# Reading a binder's interface with the transposase RayT

A single methionine on the target is surrounded by side chains from the last helix of the starting binder. It belongs to a helical surface of RayT, a REP element-mobilizing transposase from Clostridium, and the sequence used here may be just one domain of that protein. The binder is a three-helix miniprotein of 64 residues. All structures and outcomes below are computed, not measured.

Target sequence: MPTKRRVWFPGCMYHITARGNHQEDIFKSIADFNMYLRMMKECLNYYEDCSYEVISYCLMKNHVHILVRAGKKEIGGFIRRLHSMYAMYFNSKYDSTGHLYQGRYYSEVIMDVGQLMEVSRYIHLNPVRAKIVKLPQQYKFSSYNMYIGNEEENIVDTSMILGYFPEEEKAEKKKERYRYFVEKAMEVS

Starting binder: MDEEELSKVEKKIYKKAIEKGIKTEKEVREFYDEVKEEYVESGVSEEELREFFLFLFVRIKFYR

A model of the two together, with the target as the first chain:
Amino acid sequence: MPTKRRVWFPGCMYHITARGNHQEDIFKSIADFNMYLRMMKECLNYYEDCSYEVISYCLMKNHVHILVRAGKKEIGGFIRRLHSMYAMYFNSKYDSTGHLYQGRYYSEVIMDVGQLMEVSRYIHLNPVRAKIVKLPQQYKFSSYNMYIGNEEENIVDTSMILGYFPEEEKAEKKKERYRYFVEKAMEVS
Amino acid sequence: MDEEELSKVEKKIYKKAIEKGIKTEKEVREFYDEVKEEYVESGVSEEELREFFLFLFVRIKFYR
């Protein structure tokens, strides 16, 4: 009965989280992380007419965080397709028969630019807060290195977040400001 | 195998799978067994090939 309809309008943004069933790992090898990302890119291509944008992500062993912007349609179909494809891959590879994820993904609408900035920082700091790495750029399965200029943009579009900084600044300076914004938060935890 | 050459090999395999009308998990497994030694001998690691065939199976099921 109580399937609530998600707040939806063209261009709205969401923080998506999904967790493995019984807190089990959903990624068991480097290949699994790479397959999830490959499938995310395939889903963006499949829905190219909908103009979905992935703003940031972090793939942890037993859960994922995605910051995504809806385009012409609500984001449920995109997320369900991605997670169904990955679950089929995982179950085939590891000979599993149960549900990979603990229930449906969680979504939280992003109401403004300030929240967007804070959520992106939260996502990129997750591997540090989980004590997997000391610095966020050391984690390979998040979008952080694309934001600070260590990797070329691949799946994510950095322009919404980097556009927060003064328009007249060069791209390299905006990336430096974003790095400072994220990494200064490590001092308060 | 380097990423660019692997991508070319993957596209060729995918095209063959579509031309053969492969649709089921069993057919994907039979196709893998049929071509495995040829592609491994050409320089694709067994892991790279296995991962691609898992992707191929999923893609076939989800692309209409």
């Amino acid at each position: 009965m109580p399937t609530k309809r998600r707040v939806w309008f063209p261009g709205c943004m969401y923080h998506i989280t999904a967790r493995g069933n019984h807190q089990e790992d959903i990624f068991k090898s480097i290949a699994d992380f790479n397959m999830y990302l490959r499938m995310m890119k395939e889903c963006l291509n499949y829905y190219e007419d909908c103009s979905y944008e992935v703003i940031s992500y972090c793939l942890m062993k037993n859960h994922v965080h995605i910051l995504v912007r809806a385009g012409k349609k609500e984001i449920g179909g995109f997320i369900r397709r991605l997670h169904s494809m990955y679950a089929m891959y995982f179950n085939s590879k590891y000979d599993s028969t149960g549900h990979l994820y603990q229930g449906r993904y969680y979504s939280e609408v992003i109401m403004d630019v300030g929240q967007l900035m804070e959520v992106s920082r939260y996502i990129h700091l997750n591997p540090v807060r989980a004590k997997i790495v000391k610095l966020p750029q050391q984690y390979k399965f998040s979008s952080y290195n694309m934001y600070i200029g260590n990797e070329e943009e691949n799946i994510v579009d950095t322009s919404m977040i980097l556009g927060y900084f003064p328009e007249e600044e060069k791209a390299e300076k905006k990336k430096e400001r974003y790095r400072y914004f994220v990494e200064k938060a490590m001092e308060v935890s | 195998m380097d990423e660019e050459e692997l991508s070319k090999v993957e596209k060729k395999i995918y095209k063959k799978a579509i031309e053969k009308g492969i649709k089921t998990e069993k057919e994907v497994r039979e196709f893998y067994d049929e071509v495995k030694e040829e592609y491994v001998e050409s320089g694709v690691s067994e892991e790279e090939l296995r991962e691609f065939f898992l992707f191929l199976f999923v893609r076939i099921k989800f692309y209409r």

That methionine is target Met88, part of a hydrophobic patch with Met35, Met39, Met85 and Tyr89. Charged target residues, including Arg38, Glu42, Arg81 and Lys93, lie around it. Every edit is in the binder, and each mutant is compared with the baseline, the best design so far, which is initially the starting binder.

## 1. Positions 3, 29 and 61

How should a mutant with p.Glu3Lys, p.Arg29Lys and p.Lys61Ile rank against the baseline? Above it in predicted binding, so all three edits carry forward.

Binder positions 3 and 29, in helices 1 and 2, make no lasting target contact before or after. In helix 3, Ile61 rests on target Met88 as Lys61 did, and an uncharged, hydrophobic side chain plausibly suits a methionine better. Binder Glu25 also gains a hydrogen bond to target Ser92. No single edit can be given the credit.

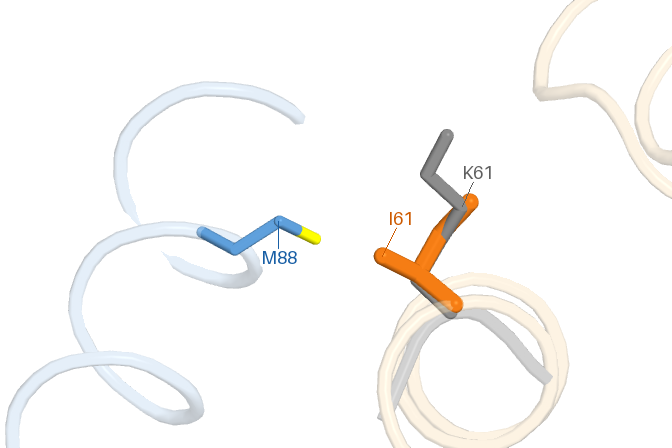
The p.Lys61Ile edit beside target Met88, with the old side chain gray, the new one orange and target residues blue. These views use one predicted model apiece and draw its polar contacts as dashes; the text follows the consensus of the predictions, so the two can differ.

## 2. Positions 25 and 62

If p.Glu25Asp and p.Phe62Tyr are made, does binding suffer? Yes, it is predicted to suffer badly.

The shorter Asp25 loses the hydrogen bond to target Ser92, and binder Leu54 loses contact with that serine too. Tyr62 keeps the phenylalanine's contacts with target Arg81, Ser84, Met85 and Met88, and adds a hydrogen bond to Ser84. An extra bond is no guarantee of improvement, and the contacts do not settle which edit does the damage.

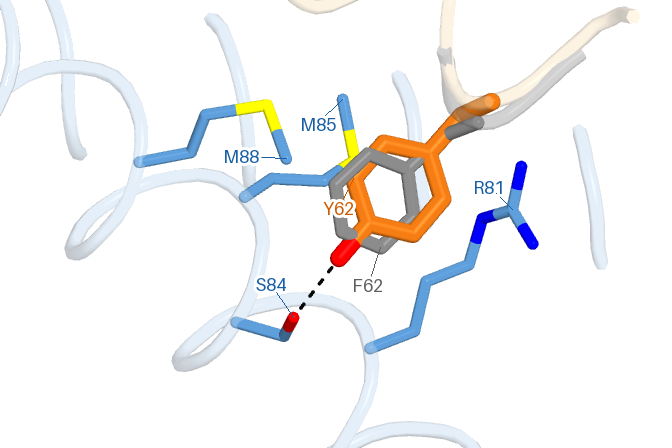
The p.Phe62Tyr edit among target Arg81, Ser84, Met85 and Met88.

## 3. Positions 25 and 55

Would a mutant with p.Glu25Ile and p.Phe55Tyr be preferred? No, the baseline is expected to bind better.

Ile25 has no side-chain group that can hydrogen-bond to target Ser92. In helix 3, Tyr55 still lies against target Met35 and Arg38 but gives up the phenylalanine's contact with Glu42. Either loss could contribute.

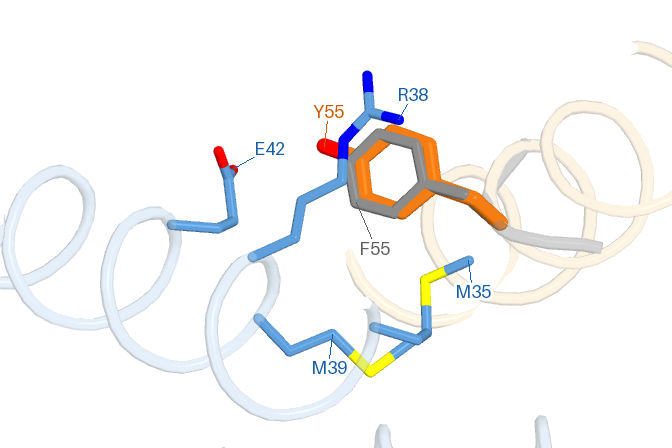
The p.Phe55Tyr edit with target Met35, Arg38, Met39 and Glu42.

## 4. Positions 59, 61 and 62

Where does a mutant with p.Arg59Ser, p.Ile61Val and p.Phe62Tyr rank? Far below the baseline in predicted binding.

Ser59 gives up the arginine's salt bridge to target Glu42 and only grazes Met85. Val61 loses target Met88, while Tyr62 keeps only Met88 among its former partners. Binder Glu25 and Leu54 let go of target Ser92, and binder Tyr63 loses its hydrogen bond to Glu42. Shrinking two side chains while enlarging a third may unseat the end of helix 3.

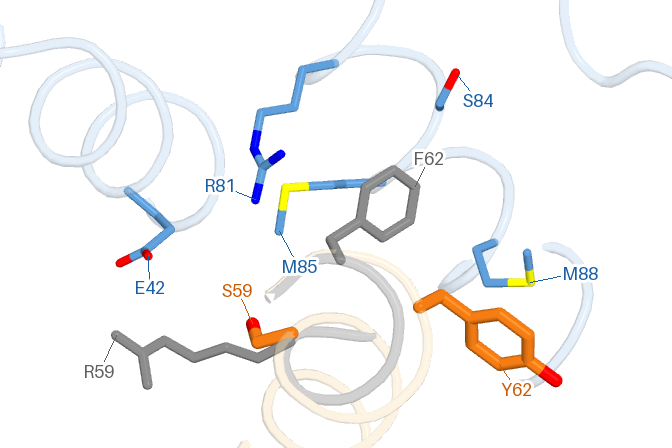
The p.Phe62Tyr and p.Arg59Ser edits with target Glu42, Arg81, Ser84, Met85 and Met88.

## 5. Positions 10, 51 and 57

Do p.Glu10Met, p.Glu51Leu and p.Phe57Tyr together harm binding? Yes, the predicted loss is large.

The mutant cannot be placed reliably on the target, so its contacts are unknown. In the baseline, Glu10 in helix 1 pairs with target Arg38, Glu51 in helix 3 bonds to target Tyr89 and Lys93, and Phe57 leans on target Met88 and Ser92. Replacing both glutamates with hydrophobic residues rules out two salt bridges, a likely cause.

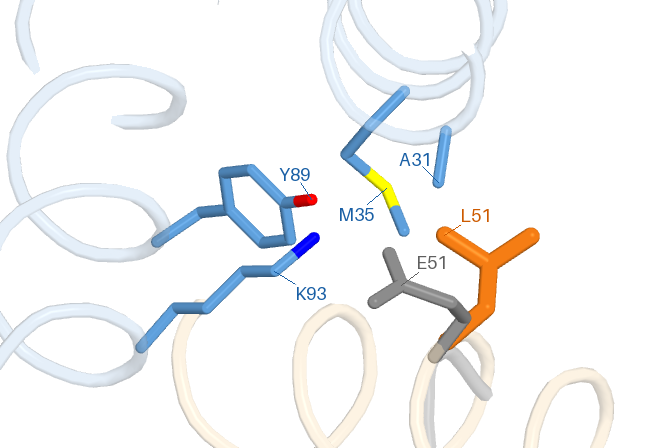
The p.Glu51Leu edit, overlaid on the baseline's pose, with target Ala31, Met35, Tyr89 and Lys93.

## 6. Positions 25, 57 and 63

Is a mutant with p.Glu25Asn, p.Phe57His and p.Tyr63Leu the better choice? No, the prediction favors the baseline.

Asn25 loses target Ser92, and the more polar His57 leaves both Met88 and Ser92. Leu63 trades the tyrosine's hydrogen bond to target Glu42 for packing against Glu42, Arg81 and Met85, while keeping Tyr46. Binder Leu54 also loses Ser92, and Glu51 shifts its packing from target Ala31 toward Lys93. The new contacts at the helix tip apparently fail to offset these losses.

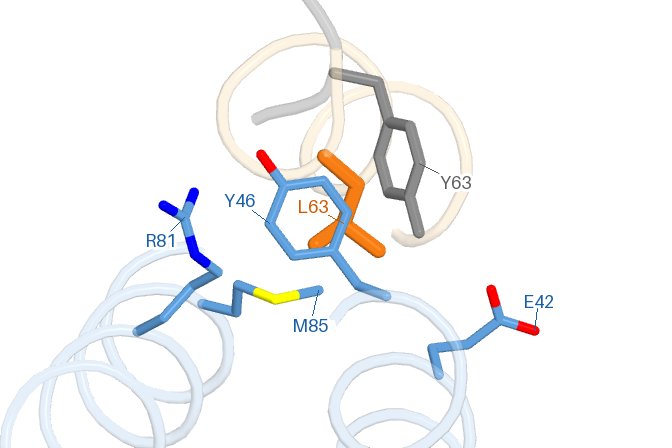
The p.Tyr63Leu edit with target Glu42, Tyr46, Arg81 and Met85.

## 7. Positions 59 and 62

How does a mutant with p.Arg59Met and p.Phe62Met rank? Above the baseline in computed binding, and both edits are kept.

Met59 still lies against target Glu42, without the salt bridge. Met62 retains the backbone hydrogen bond to target Arg81 and packs against Arg81 and Met85, but drops Ser84 and Met88. These reduced contacts do not explain the gain. Flexible methionines may simply fit more comfortably here, and exposed salt bridges often contribute little.

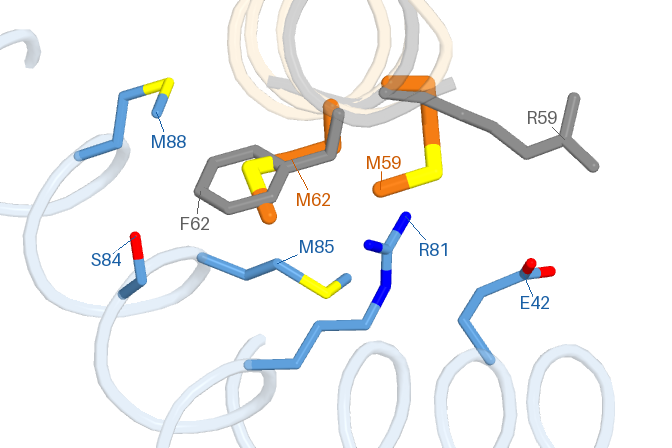
The p.Phe62Met and p.Arg59Met edits with target Glu42, Arg81, Ser84, Met85 and Met88.

## 8. Positions 10, 47 and 63

With p.Glu10Leu, p.Glu47Thr and p.Tyr63Asp, would binding suffer? Yes, a steep decline is predicted.

Leu10 merely brushes target Arg38, where glutamate formed a salt bridge. Thr47, in helix 3, loses a faint contact with target Ala31. Asp63 leaves target Tyr46 for a salt bridge with Arg81, and binder Glu25, Leu54 and Phe57 all lose target Ser92. The new charge pair does not rescue the mutant and might even pull the binder out of position.

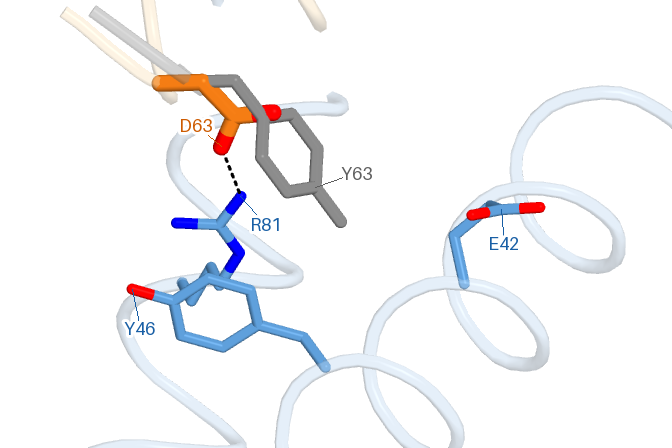
The p.Tyr63Asp edit with target Glu42, Tyr46 and Arg81.

## 9. Positions 25, 55 and 57

Would a mutant with p.Glu25Thr, p.Phe55Met and p.Phe57Gln be preferred? No, the baseline has the stronger predicted binding.

Thr25 loses the hydrogen bond to target Ser92. Gln57 makes one of its own, but surrenders the phenylalanine's packing on Met88 and Ser92. Met55 keeps target Met35, Arg38 and Met39 and adds Glu42, while binder Met62 regains Met88. The losses at 25 and 57 are therefore the likelier causes.

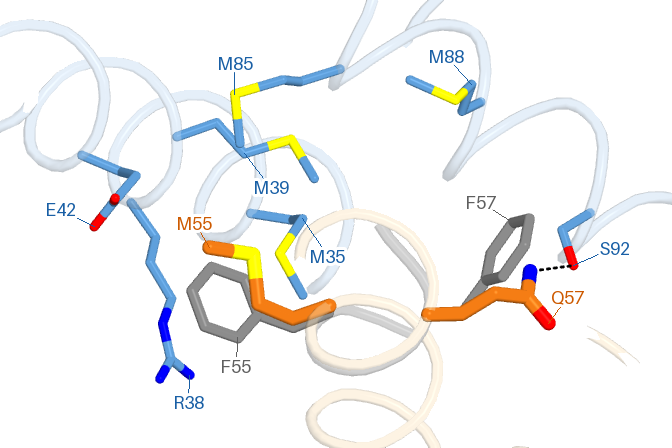
The p.Phe55Met and p.Phe57Gln edits with target Met35, Arg38, Met39, Glu42, Met85, Met88 and Ser92.

## 10. Positions 51, 59 and 63

Where should a mutant with p.Glu51Asp, p.Met59Asp and p.Tyr63Leu be placed? Far beneath the baseline in predicted binding.

No dependable binding arrangement emerges. Asp51 keeps its charge but may be too short to bond with target Tyr89 and Lys93. Asp59 would put a negative charge beside target Glu42, inviting repulsion. Leu63 replaces a ring that rested on target Tyr46, and its share of the loss is unknown.

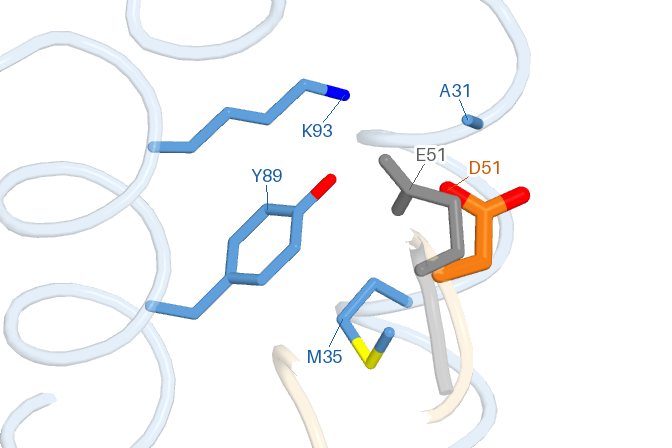
The p.Glu51Asp edit, overlaid on the baseline's pose, with target Ala31, Met35, Tyr89 and Lys93.

## 11. Positions 10, 55 and 58

If p.Glu10Ile, p.Phe55Pro and p.Val58Ala are made, is binding weakened? Yes, severely, according to the prediction.

The modelled complex is too uncertain to inspect. Ile10 cannot form the salt bridge to target Arg38. Pro55 removes the ring covering target Met35, Arg38 and Met39, and proline tends to disrupt a helix. Ala58 probably underfills the space that valine occupies among target Met39, Met85, Met88 and Tyr89.

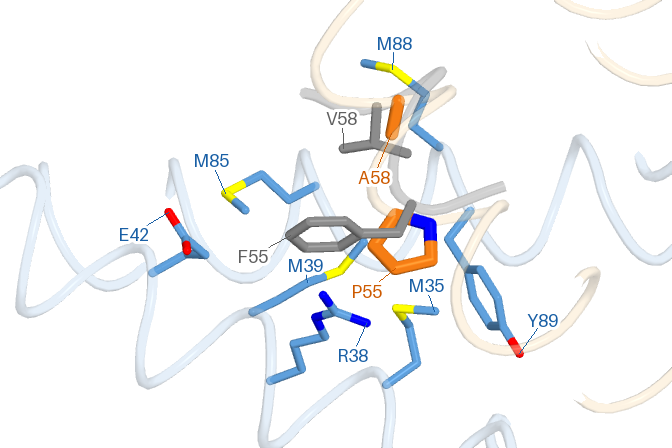
The p.Val58Ala and p.Phe55Pro edits, overlaid on the baseline's pose, with target Met35, Arg38, Met39, Glu42, Met85, Met88 and Tyr89.

## 12. Positions 47 and 51

Is a mutant with p.Glu47Asp and p.Glu51Gln preferable? No, the baseline is expected to bind far better.

Asp47 loses only a glancing contact with target Ala31. Gln51 keeps the packing on target Ala31 and Tyr89 and the hydrogen bond to Tyr89, and it removes a like-charge encounter with target Asp32. However, the salt bridge to Lys93 becomes an ordinary hydrogen bond. This suggests that the charge at 51 is worth more than the repulsion costs, although Asp47 may contribute to the decline.

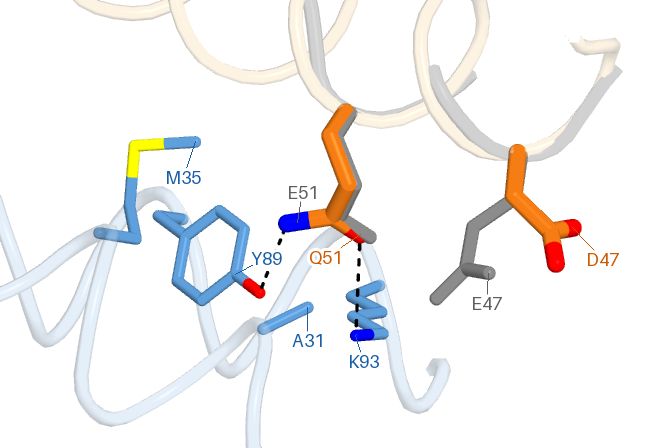
The p.Glu51Gln and p.Glu47Asp edits with target Ala31, Met35, Tyr89 and Lys93.

## 13. Positions 51, 58 and 62

How should a mutant with p.Glu51Gln, p.Val58Trp and p.Met62Trp rank? Far below the baseline in computed binding.

Its position on the target is unresolved. Gln51 again lacks the charge to pair with target Lys93. The two tryptophans, one helical turn apart, would both have to fit near target Met85, and their bulk may hold helix 3 off the surface.

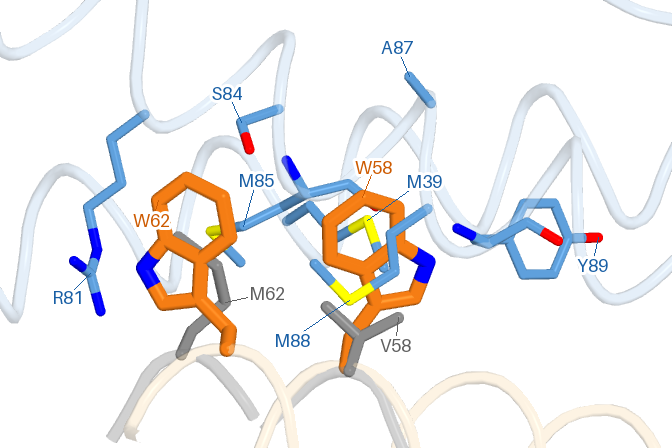
The p.Met62Trp and p.Val58Trp edits, overlaid on the baseline's pose, with target Met39, Arg81, Ser84, Met85, Ala87, Met88 and Tyr89.

## 14. Positions 55, 57 and 58

Would p.Phe55Asp, p.Phe57Arg and p.Val58Trp cost binding? Yes, the predicted cost is heavy.

Again there is no trustworthy model of the complex. Charged side chains replace the rings that covered target Met35, Met39 and Met88, and burying charge against methionines is generally unfavorable. Trp58 probably also crowds the valine's pocket.

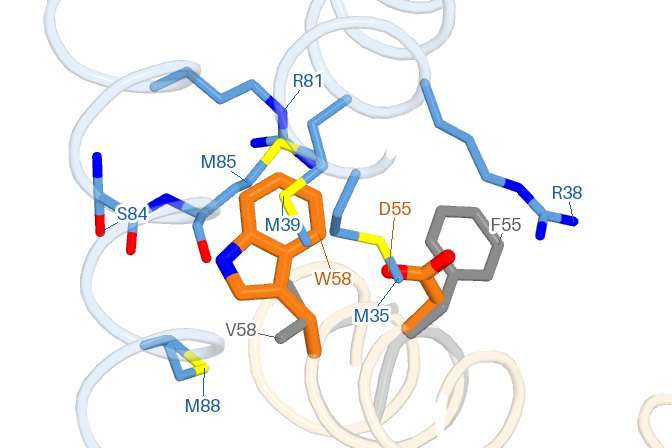
The p.Val58Trp and p.Phe55Asp edits, overlaid on the baseline's pose, with target Met35, Arg38, Met39, Arg81, Ser84, Met85 and Met88.

## 15. Positions 25, 55 and 62

Would a mutant with p.Glu25Lys, p.Phe55Trp and p.Met62Phe be preferred? No, the two are predicted to bind about equally, and the baseline stays.

Lys25 only skims target Ser92, without the hydrogen bond. Trp55 keeps the phenylalanine's partners and adds target Glu42, which binder Tyr63 also touches. Phe62 restores packing on target Ser84 and Met88. Gains and losses may cancel, but position 55 appears to have room for a larger ring, and Glu25 seems replaceable in this combination.

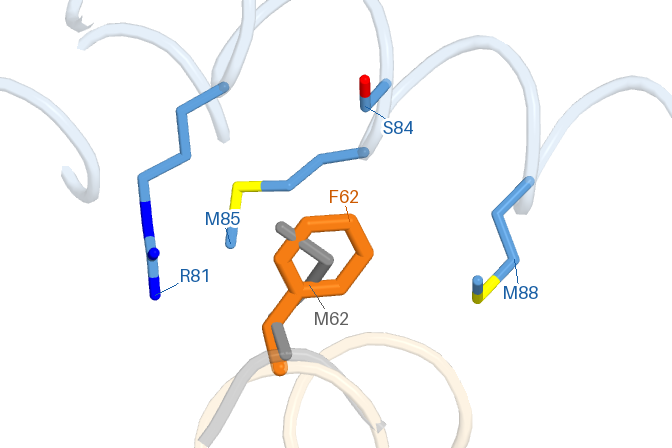
The p.Met62Phe edit with target Arg81, Ser84, Met85 and Met88.

## 16. Positions 7, 38 and 63

Where does a mutant with p.Ser7Ala, p.Glu38Lys and p.Tyr63Asn rank? Above the baseline in predicted binding, so these edits are kept.

Binder positions 7 and 38, in helices 1 and 2, have no persistent target contact either way, though they could affect helix stability or overall charge. Asn63 exchanges the tyrosine's packing on target Tyr46 for a hydrogen bond to Arg81. A neutral amide may suit this spot better than the aspartate of mutant 8, but other edits accompany both.

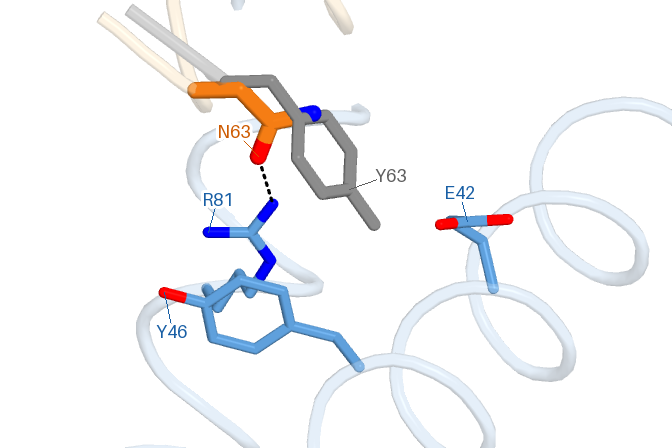
The p.Tyr63Asn edit with target Glu42, Tyr46 and Arg81.

## The resulting design

Mutant 16 is the best design overall, with a confidently modelled interface and far better predicted binding than the start. It carries p.Glu3Lys, p.Ser7Ala, p.Arg29Lys, p.Glu38Lys, p.Arg59Met, p.Lys61Ile, p.Phe62Met and p.Tyr63Asn.

Final binder: MDKEELAKVEKKIYKKAIEKGIKTEKEVKEFYDEVKEKYVESGVSEEELREFFLFLFVMIIMNR

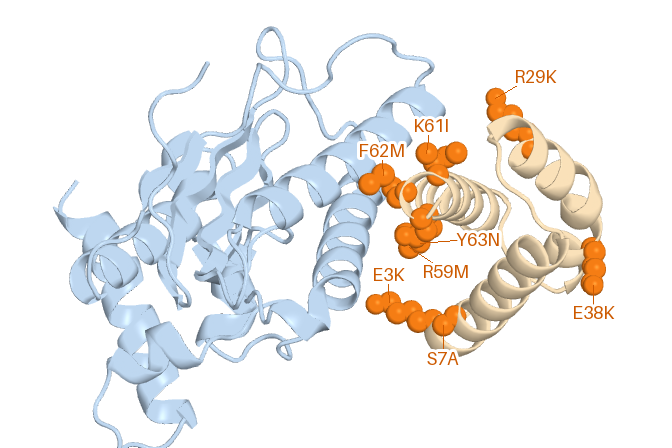
The whole final complex, with the target pale blue, the binder pale orange and side chains that differ from the start as orange spheres.

## What this target wants from a binder

Every mutant combines edits, so preferences at single positions are inferences. The predictions favor a hydrophobic face on binder helix 3. Val58 sits at its center among target Met39, Met85, Met88 and Tyr89. Phe55 covers target Met35, Arg38 and Met39, while Leu54 meets Tyr89, Ser92 and Lys93. Phe57, Ile61 and Met62 surround target Met88, with Met62 also reaching Arg81 and Met85, and Met59 rests against target Glu42.

Around that face, the predictions favor binder Glu51 paired with target Lys93 and Tyr89, and binder Glu10 paired with target Arg38. Hydrogen bonds from binder Asn63 to target Arg81 and, less decisively, from Glu25 to Ser92 complete the rim.

They argue against removing the charge at binder positions 10 or 51, shortening 51, or making 58 much smaller or larger. Polar replacements at 57, proline or aspartate at 55, aspartate at 59 or 63, and tyrosine or tryptophan at 62 also appear only in mutants predicted to bind worse.